# Shaping a nanobody against a DUF4268 protein

The target was a DUF4268 domain-containing protein from Methanobrevibacter, possibly a single domain of it. Its binding site was largely helical, bordered by loops.

Target sequence: MASEKTVKRLQYEYWRKLNVVLIDDYPDFKPKMVKGNAYYLPLGNKFARISMSVNSIKKIQECKIIISHKQGLYNYLEQNKEQIENMVGIKLNWECKSDGNSYIGLFKYFDIVDEENWDDAIKWHLDIASMLFTEFSIWISMY

Starting nanobody sequence: DVQLQASGGGSVQAGGSLRLSCVASQNISRFFLIGWYRQVPGSQRERVALIIDDEPDYAGSVEGRFTISRDNAKNSIYLQMNNLKPEDSAVYYCRAYRGNDYWGQGTQVTVSS

This is the structural model for those sequences.
């Protein structure tokens, strides 16, 4: 297991490298400095945001919409799940949790200590985030 | 900016075949999602066949009958449509996506019984 200090350094470096790719290819997003395990992006609604994250213990990367304490918005989106997934072409994980938050997204295997895999992981994070932003911004604007 | 030009539509009898082509003005290997959607008047566009992160994906209604492919050297995306049915009649649109979302102008497919 990598030390906690090493993981924090790698996370910071990962997001800095992600920002370089973001500036070049993802015009809907603006870069920002991130030091923790999660990079948040706005989604045009105060109750919803996109989270790109890494978990060094579970060895996963995750990209998801977080809906904070607004079950009406989640229910609206879930009622249209088939149409949304048909448009994006990928089955998503839809979860309503007891903490009052709801989550819509994907995860996959990723170990941040394997730096040779960073380019692919960054591409995945941004591609999924951009796809979620594009499709869900439309649906949320109609809510 | 990327431009997509779709072609290959037409009229065919049920059981027939058509091959759609979509030519991109730029390198298609850079896109996360490329492929085909279709739309009938009064309905939303629906997924037909996509290549997402290099993996093919098909709608259930076309699986086994349609095949998506690409030729990166020609910046082209193809849809081979076999055993066509009247319910396949639609305007077919190609899409290329990474960060930016590009759509072709569409090509009409009409399948008569």
């Amino acid at each position: 297991m990598a030390s906690e200090k090493t993981v924090k350094r790698l996370q910071y470096e990962y997001w800095r490298k992600l920002n370089v790719v973001l500036i070049d290819d993802y015009p809907d997003f603006k870069p920002k400095m991130v030091k923790g395990n999660a990079y948040y992006l706005p989604l045009g609604n105060k109750f919803a945001r996109i989270s790109m994250s890494v978990n060094s213990i579970k060895k996963i990367q995750e990209c998801k919409i977080i809906i904070s304490h607004k079950q009406g918005l989640y229910n609206y989106l879930e009622q249209n799940k088939e149409q949304i997934e048909n448009m994006v072409g990928i089955k998503l994980n839809w979860e309503c949790k007891s903490d009052g938050n709801s989550y819509i997204g994907l995860f996959k295997y990723f170990d941040i200590v394997d730096e040779e895999n960073w380019d692919d992981a960054i591409k995945w994070h941004l591609d999924i985030a951009s796809m979620l932003f594009t499709e869900f911004s439309i649906w949320i604007s109609m809510y | 900016d990327v431009q997509l030009q779709a072609s290959g539509g037409g009229s065919v009898q049920a059981g027939g075949s058509l091959r759609l082509s979509c030519v991109a003005s730029q390198n298609i290997s850079r896109f996360f999602l490329i492929g085909w959607y279709r739309q009938v008047p009064g309905s939303q566009r629906e997924r037909v066949a996509l290549i997402i992160d290099d993996e093919p994906d098909y709608a259930g209604s076309v699986e086994g009958r349609f095949t998506i492919s690409r030729d990166n050297a020609k910046n082209s995306i193809y849809l081979q449509m076999n055993n066509l049915k009247p319910e396949d009649s639609a305007v077919y649109y190609c899409r290329a996506y990474r960060g930016n979302d590009y759509w072709g102008q569409g090509t009409q497919v009409t399948v008569s019984s």

Numbering ran sequentially along each chain, without an antibody scheme. Structures and binding changes all came from computation, not laboratory measurement. Each mutant of the nanobody was built on, and compared with, the best design so far, the incumbent.

## The helical face and the neighbouring loops

The first mutant had isoleucine in place of Phe32 (CDR1), which lay against target Asp127 and Met131, and alanine in place of Gly99 (CDR3), which grazed target Tyr26 and its surroundings. The computed effect on binding was strongly negative. No reliable pose emerged; branched isoleucine may have covered the helix less well than a flat ring.

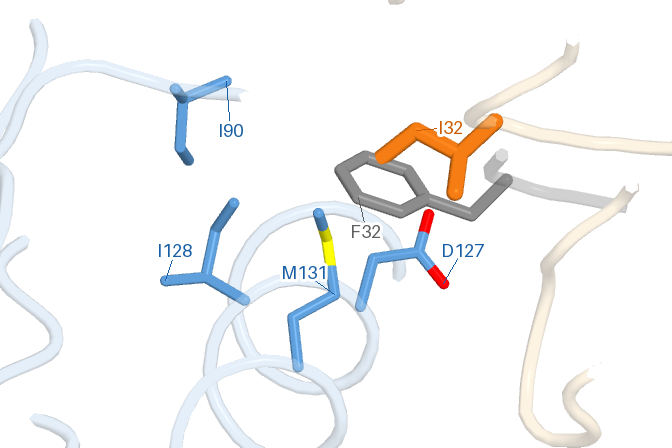
Isoleucine in place of Phe32, near target Asp127 and Met131, with the old side chain gray, the new orange and the target blue. Throughout, dashed lines are the polar contacts of just the one model drawn; a bond that most other predictions lack is treated as absent in the text.

Proline in place of Leu33, which brushed target Val88, came with asparagine in place of Tyr97, which packed and hydrogen-bonded along target Ser130, Met131 and Thr134. Predicted affinity fell sharply. The pose became uncertain, perhaps because proline strained the backbone or asparagine offered too little surface.

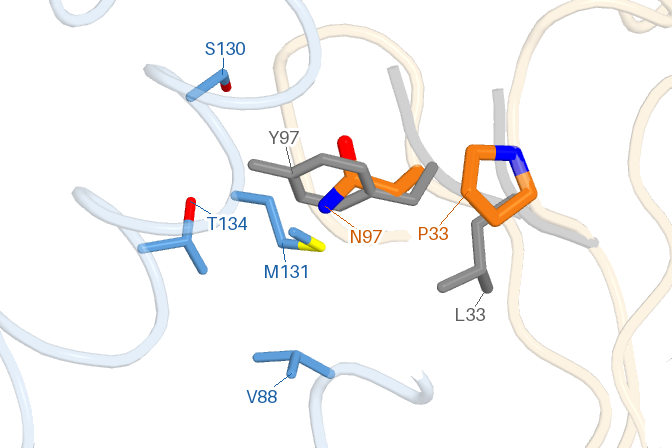
Proline at 33 and asparagine at 97, overlaid on the earlier pose by target Val88, Ser130, Met131 and Thr134.

Tyrosine went in place of both Ile52 (CDR2), which rested on target Gly89 and Ile90, and Arg95, which hydrogen-bonded to the backbone of target Met87. With these rings present, modelled binding was weaker. The nanobody docked differently, both tyrosines meeting target Lys58, which suggested a poor fit at the original site.

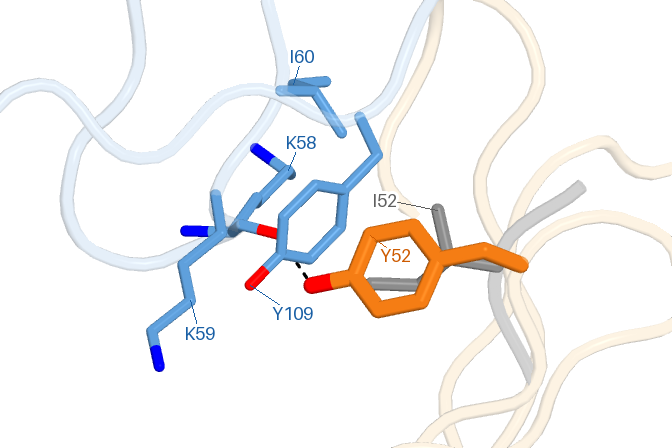
Tyrosine in place of Ile52 near target Lys58, Lys59, Ile60 and Tyr109, with the old binder overlaid on the new pose.

Leucine was put in place of both Phe32, on target Met131, and Asp101, which skimmed target Thr134. This mutant was predicted to bind far less strongly. It had no trustworthy pose, hinting that hydrophobicity alone was insufficient at 32.

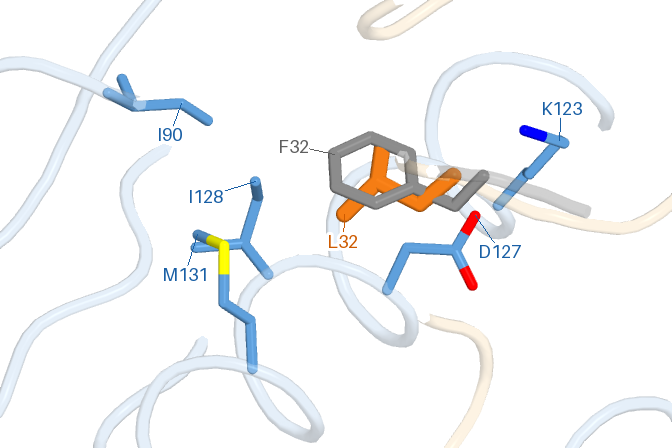
Leucine in place of Phe32, beside target Ile90, Asp127, Ile128 and Met131.

Isoleucine in place of Pro56, which had no stable contact, accompanied glutamine in place of Arg98, which touched target Tyr26, lay near the like-charged target Lys123 and formed a salt bridge with target Asp127. The computed result was heavily unfavorable. Without a dependable pose, lost charge could not be distinguished from altered CDR2 shape.

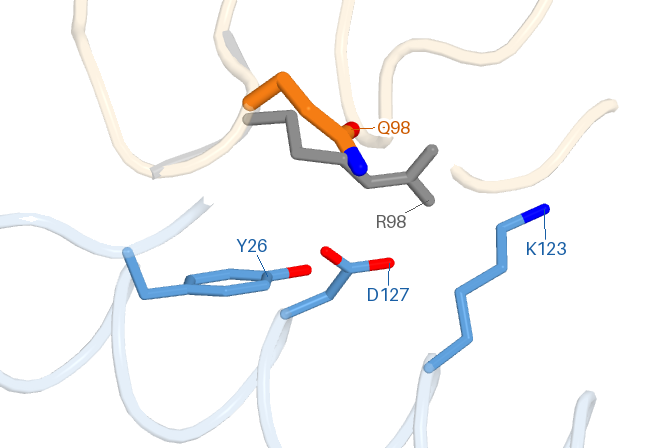
Glutamine in place of Arg98, overlaid on the earlier pose by target Tyr26, Lys123 and Asp127.

## CDR2 and the rim of the interface

Proline in place of Asp53 and asparagine in place of Asp101 changed residues that only grazed target Lys123 and Thr134, respectively. Predicted affinity went down. Neither newcomer held a contact, and binder Arg47 and Tyr97 lost some packing, although binder Tyr37 and Leu50 gained contacts. Proline may have distorted CDR2.

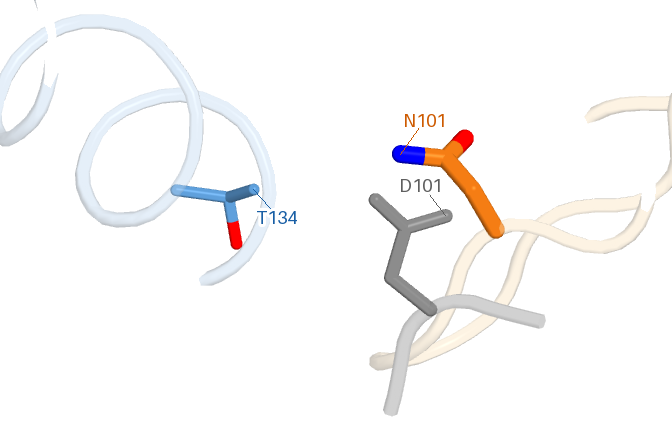
Asparagine in place of Asp101, near target Thr134.

Tyrosine was tried in place of both Phe32, on the target helix, and Arg98, the partner of target Asp127. With both installed, expected binding was much weaker. No convincing pose remained; an added hydroxyl at 32 might have been costly to bury.

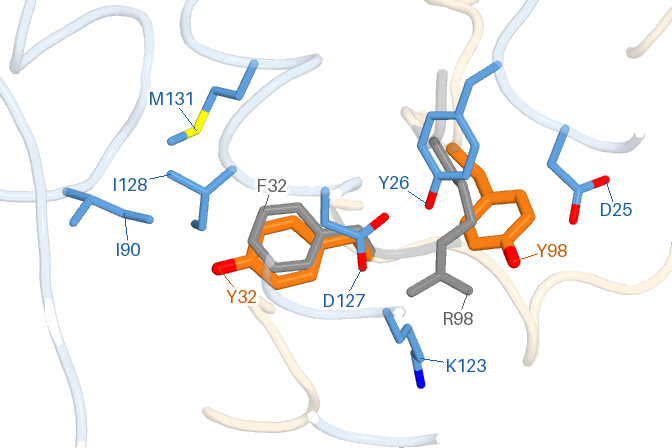
Tyrosines at 32 and 98, overlaid on the earlier pose by target Tyr26, Asp127 and Met131.

Valine in place of Ile52, which covered target Gly89 and Ile90, was paired with asparagine in place of Asp57, which just reached target Gly89. The mutant was predicted to bind far more strongly and became the incumbent. Val52 still packed on Ile90, while Asn57 hydrogen-bonded to the Gly89 backbone. An amide can donate a hydrogen bond where a carboxylate cannot, and the smaller valine perhaps eased the approach, but their contributions were not separated.

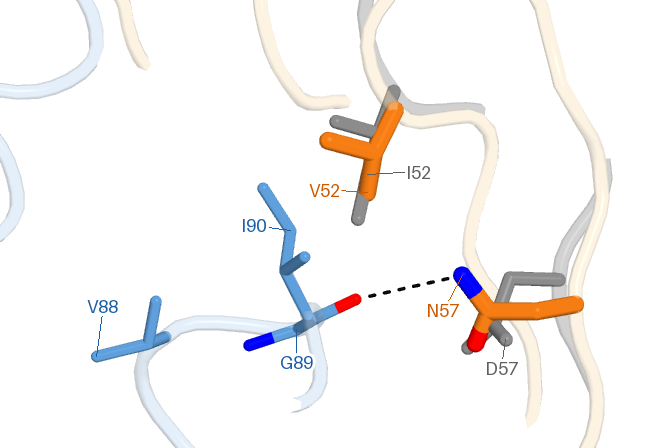
Valine at 52 and asparagine at 57, beside target Val88, Gly89 and Ile90.

## The hydrophobic patch and the Tyr26 loop

Next came aspartate in place of Phe32, now nestled among target Ile90, Asp127, Ile128 and Met131, and lysine in place of Asn57, bonded to target Gly89. The computed change was severely negative. No pose was credible. A carboxylate probably suited neither the hydrophobic patch nor Asp127, and lysine may have forfeited the backbone bond.

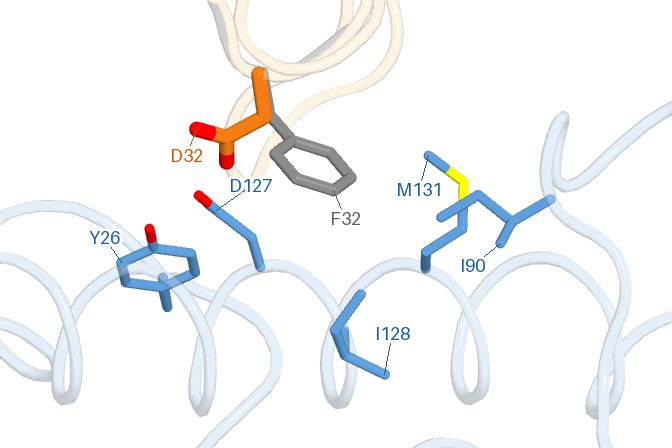
Aspartate in place of Phe32, overlaid on the earlier pose by target Ile90, Asp127, Ile128 and Met131.

Tryptophan in place of Phe32, on that same patch, came with lysine in place of Arg98, which contacted target Tyr26 and Asp127. Predicted affinity dropped steeply. Trp32 kept the same neighbours, while Lys98 paired with target Asp25 instead. The contacts hardly explained so large a fall, though the bigger ring may have fitted awkwardly.

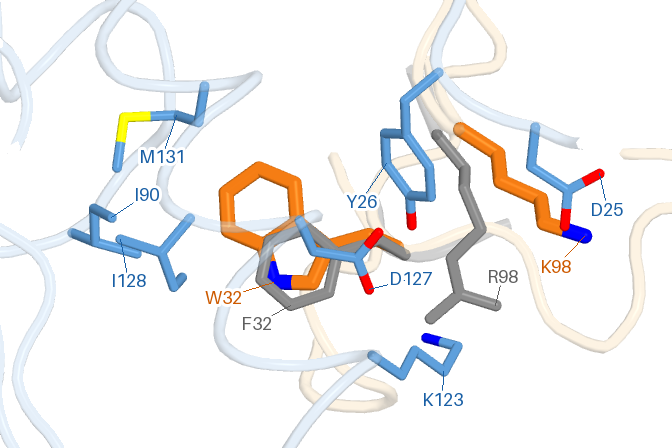
Tryptophan at 32 and lysine at 98, near target Asp25, Tyr26, Asp127 and Met131.

Phenylalanine in place of Tyr97, which hydrogen-bonded and packed around target Ser130 and Thr134, joined aspartate in place of Arg98, still salt-bridged to target Asp127. With this pair, modelled binding was about the same, and the incumbent stayed. Phe97 retained the packing without the hydrogen bonds, and Asp98 merely brushed target Tyr26. Apparently neither hydroxyl nor salt bridge was essential, although the mutations could have offset each other.

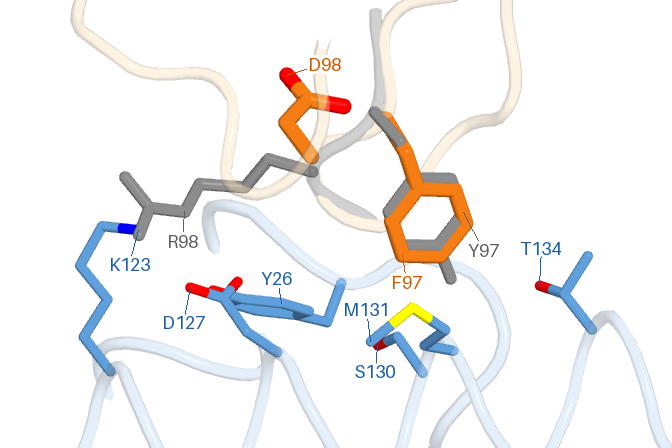
Phenylalanine at 97 and aspartate at 98, near target Tyr26, Asp127, Ser130, Met131 and Thr134.

Serine went in place of Arg30, which had no lasting contact, and alanine in place of Gly99, which lightly touched target Asp25 through Asp28 and Ser130. This mutant was expected to bind more strongly and took over as incumbent. Ser30 had no steady partner, but Ala99 packed on target Tyr26, its methyl plausibly filling a small gap. This also cast suspicion on isoleucine at 32 in the first mutant.

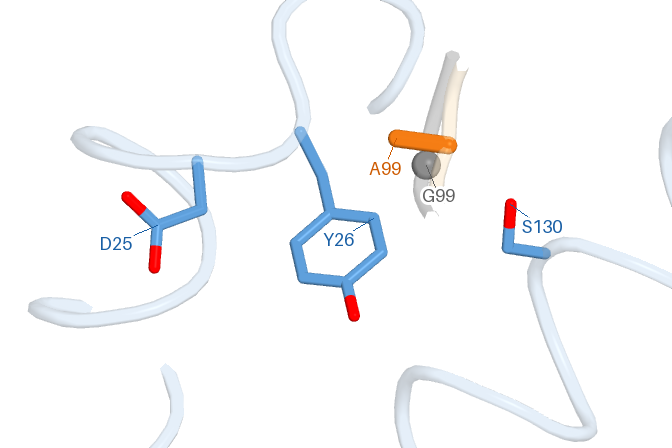
Alanine in place of Gly99, near target Asp25, Tyr26 and Ser130.

## The Gly89 loop and the charged edges

Phenylalanine in place of Leu50, which sat on target Gly89, accompanied glutamate in place of Asp53, by now salt-bridged to target Lys108. The computed effect was strongly adverse. Phe50 still met Gly89, but Glu53 lost the bridge, and binder Tyr37 and Asn57 each lost a hydrogen bond to the target backbone. The larger side chains may have upset a close fit.

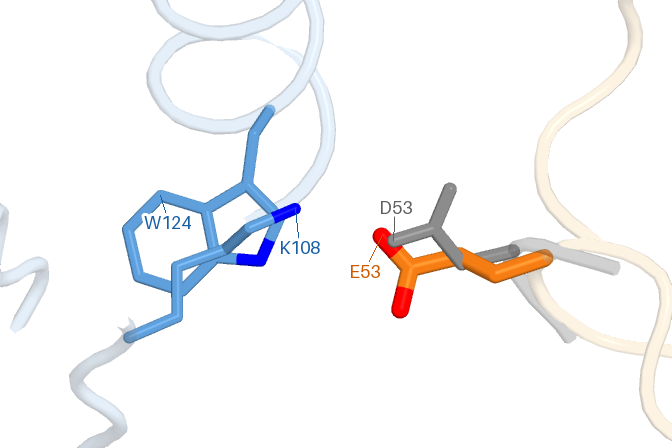
Glutamate in place of Asp53, near target Lys108 and Trp124.

Isoleucine in place of Leu50 and glycine in place of Asp53 altered the same contacts with target Gly89 and Lys108. Predicted affinity went far down. Ile50 only skimmed target Val88 and Gly89, and Gly53 held no contact. Poorer packing, the missing bridge or both could have been responsible.

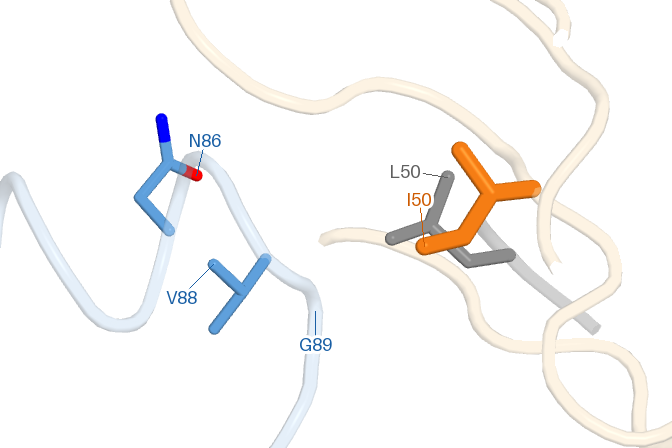
Isoleucine in place of Leu50, near target Asn86, Val88 and Gly89.

Phenylalanine in place of Tyr97, which hydrogen-bonded to target Ser130 and Thr134 and packed on Met131, was combined with arginine in place of Asn100, which had no regular partner. With these present, predicted binding was stronger, and both were kept. Phe97 packed on all three residues, Arg100 formed a salt bridge with target Asp28, and binder Arg98 gained one with target Asp25. Charge complementarity with this acidic loop was a plausible reason, though neither mutation was tested alone.

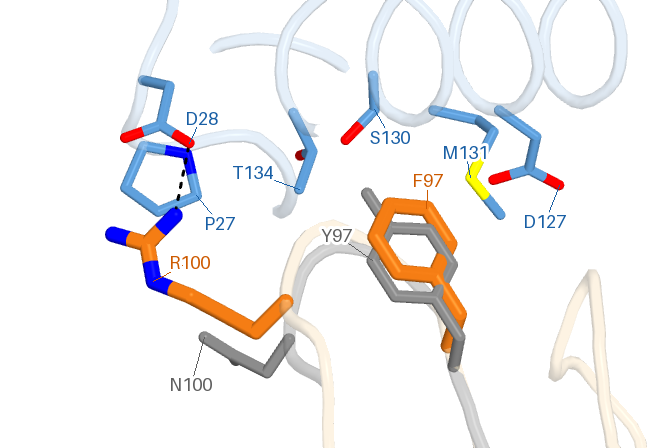
Phenylalanine at 97 and arginine at 100, near target Asp28, Ser130, Met131 and Thr134.

## The whole interface

The best design carried Ser30, Val52, Asn57, Phe97, Ala99 and Arg100. It was predicted to bind far better than the starting nanobody, with a confidently modelled interface.

Final sequence: DVQLQASGGGSVQAGGSLRLSCVASQNISSFFLIGWYRQVPGSQRERVALIVDDEPNYAGSVEGRFTISRDNAKNSIYLQMNNLKPEDSAVYYCRAFRARDYWGQGTQVTVSS

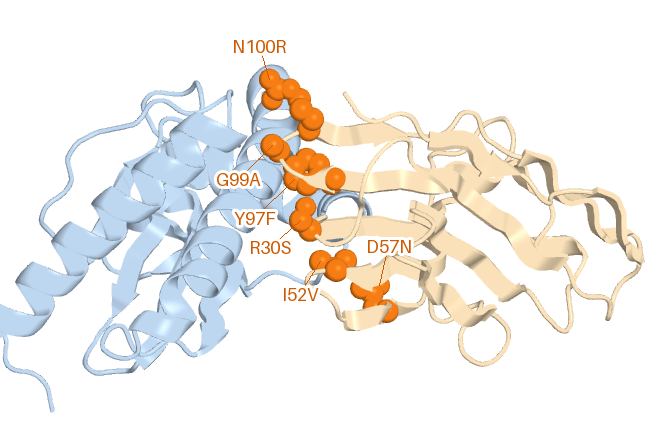
The final complex, with the target pale blue, the binder pale orange and the mutated side chains as orange spheres.

The predictions favored aromatic cover for the target helix around Met131: phenylalanine at binder position 32, and a ring at 97 that needed no hydroxyl. Along target Asn86 to Ile90, they favored backbone hydrogen bonds from binder Tyr37, Arg95 and Asn57, with compact packing from Leu50 and Val52. At the edges, they favored binder Asp53 opposite target Lys108, alanine at 99 against target Tyr26, and arginine at 100 facing target Asp28; binder position 98 appeared more tolerant.

They argued against replacing binder Phe32, Leu50 or Asp53, adding bulky rings at 52 and 95, or putting proline at 33. Since mutations always came in pairs, these preferences remained inferences.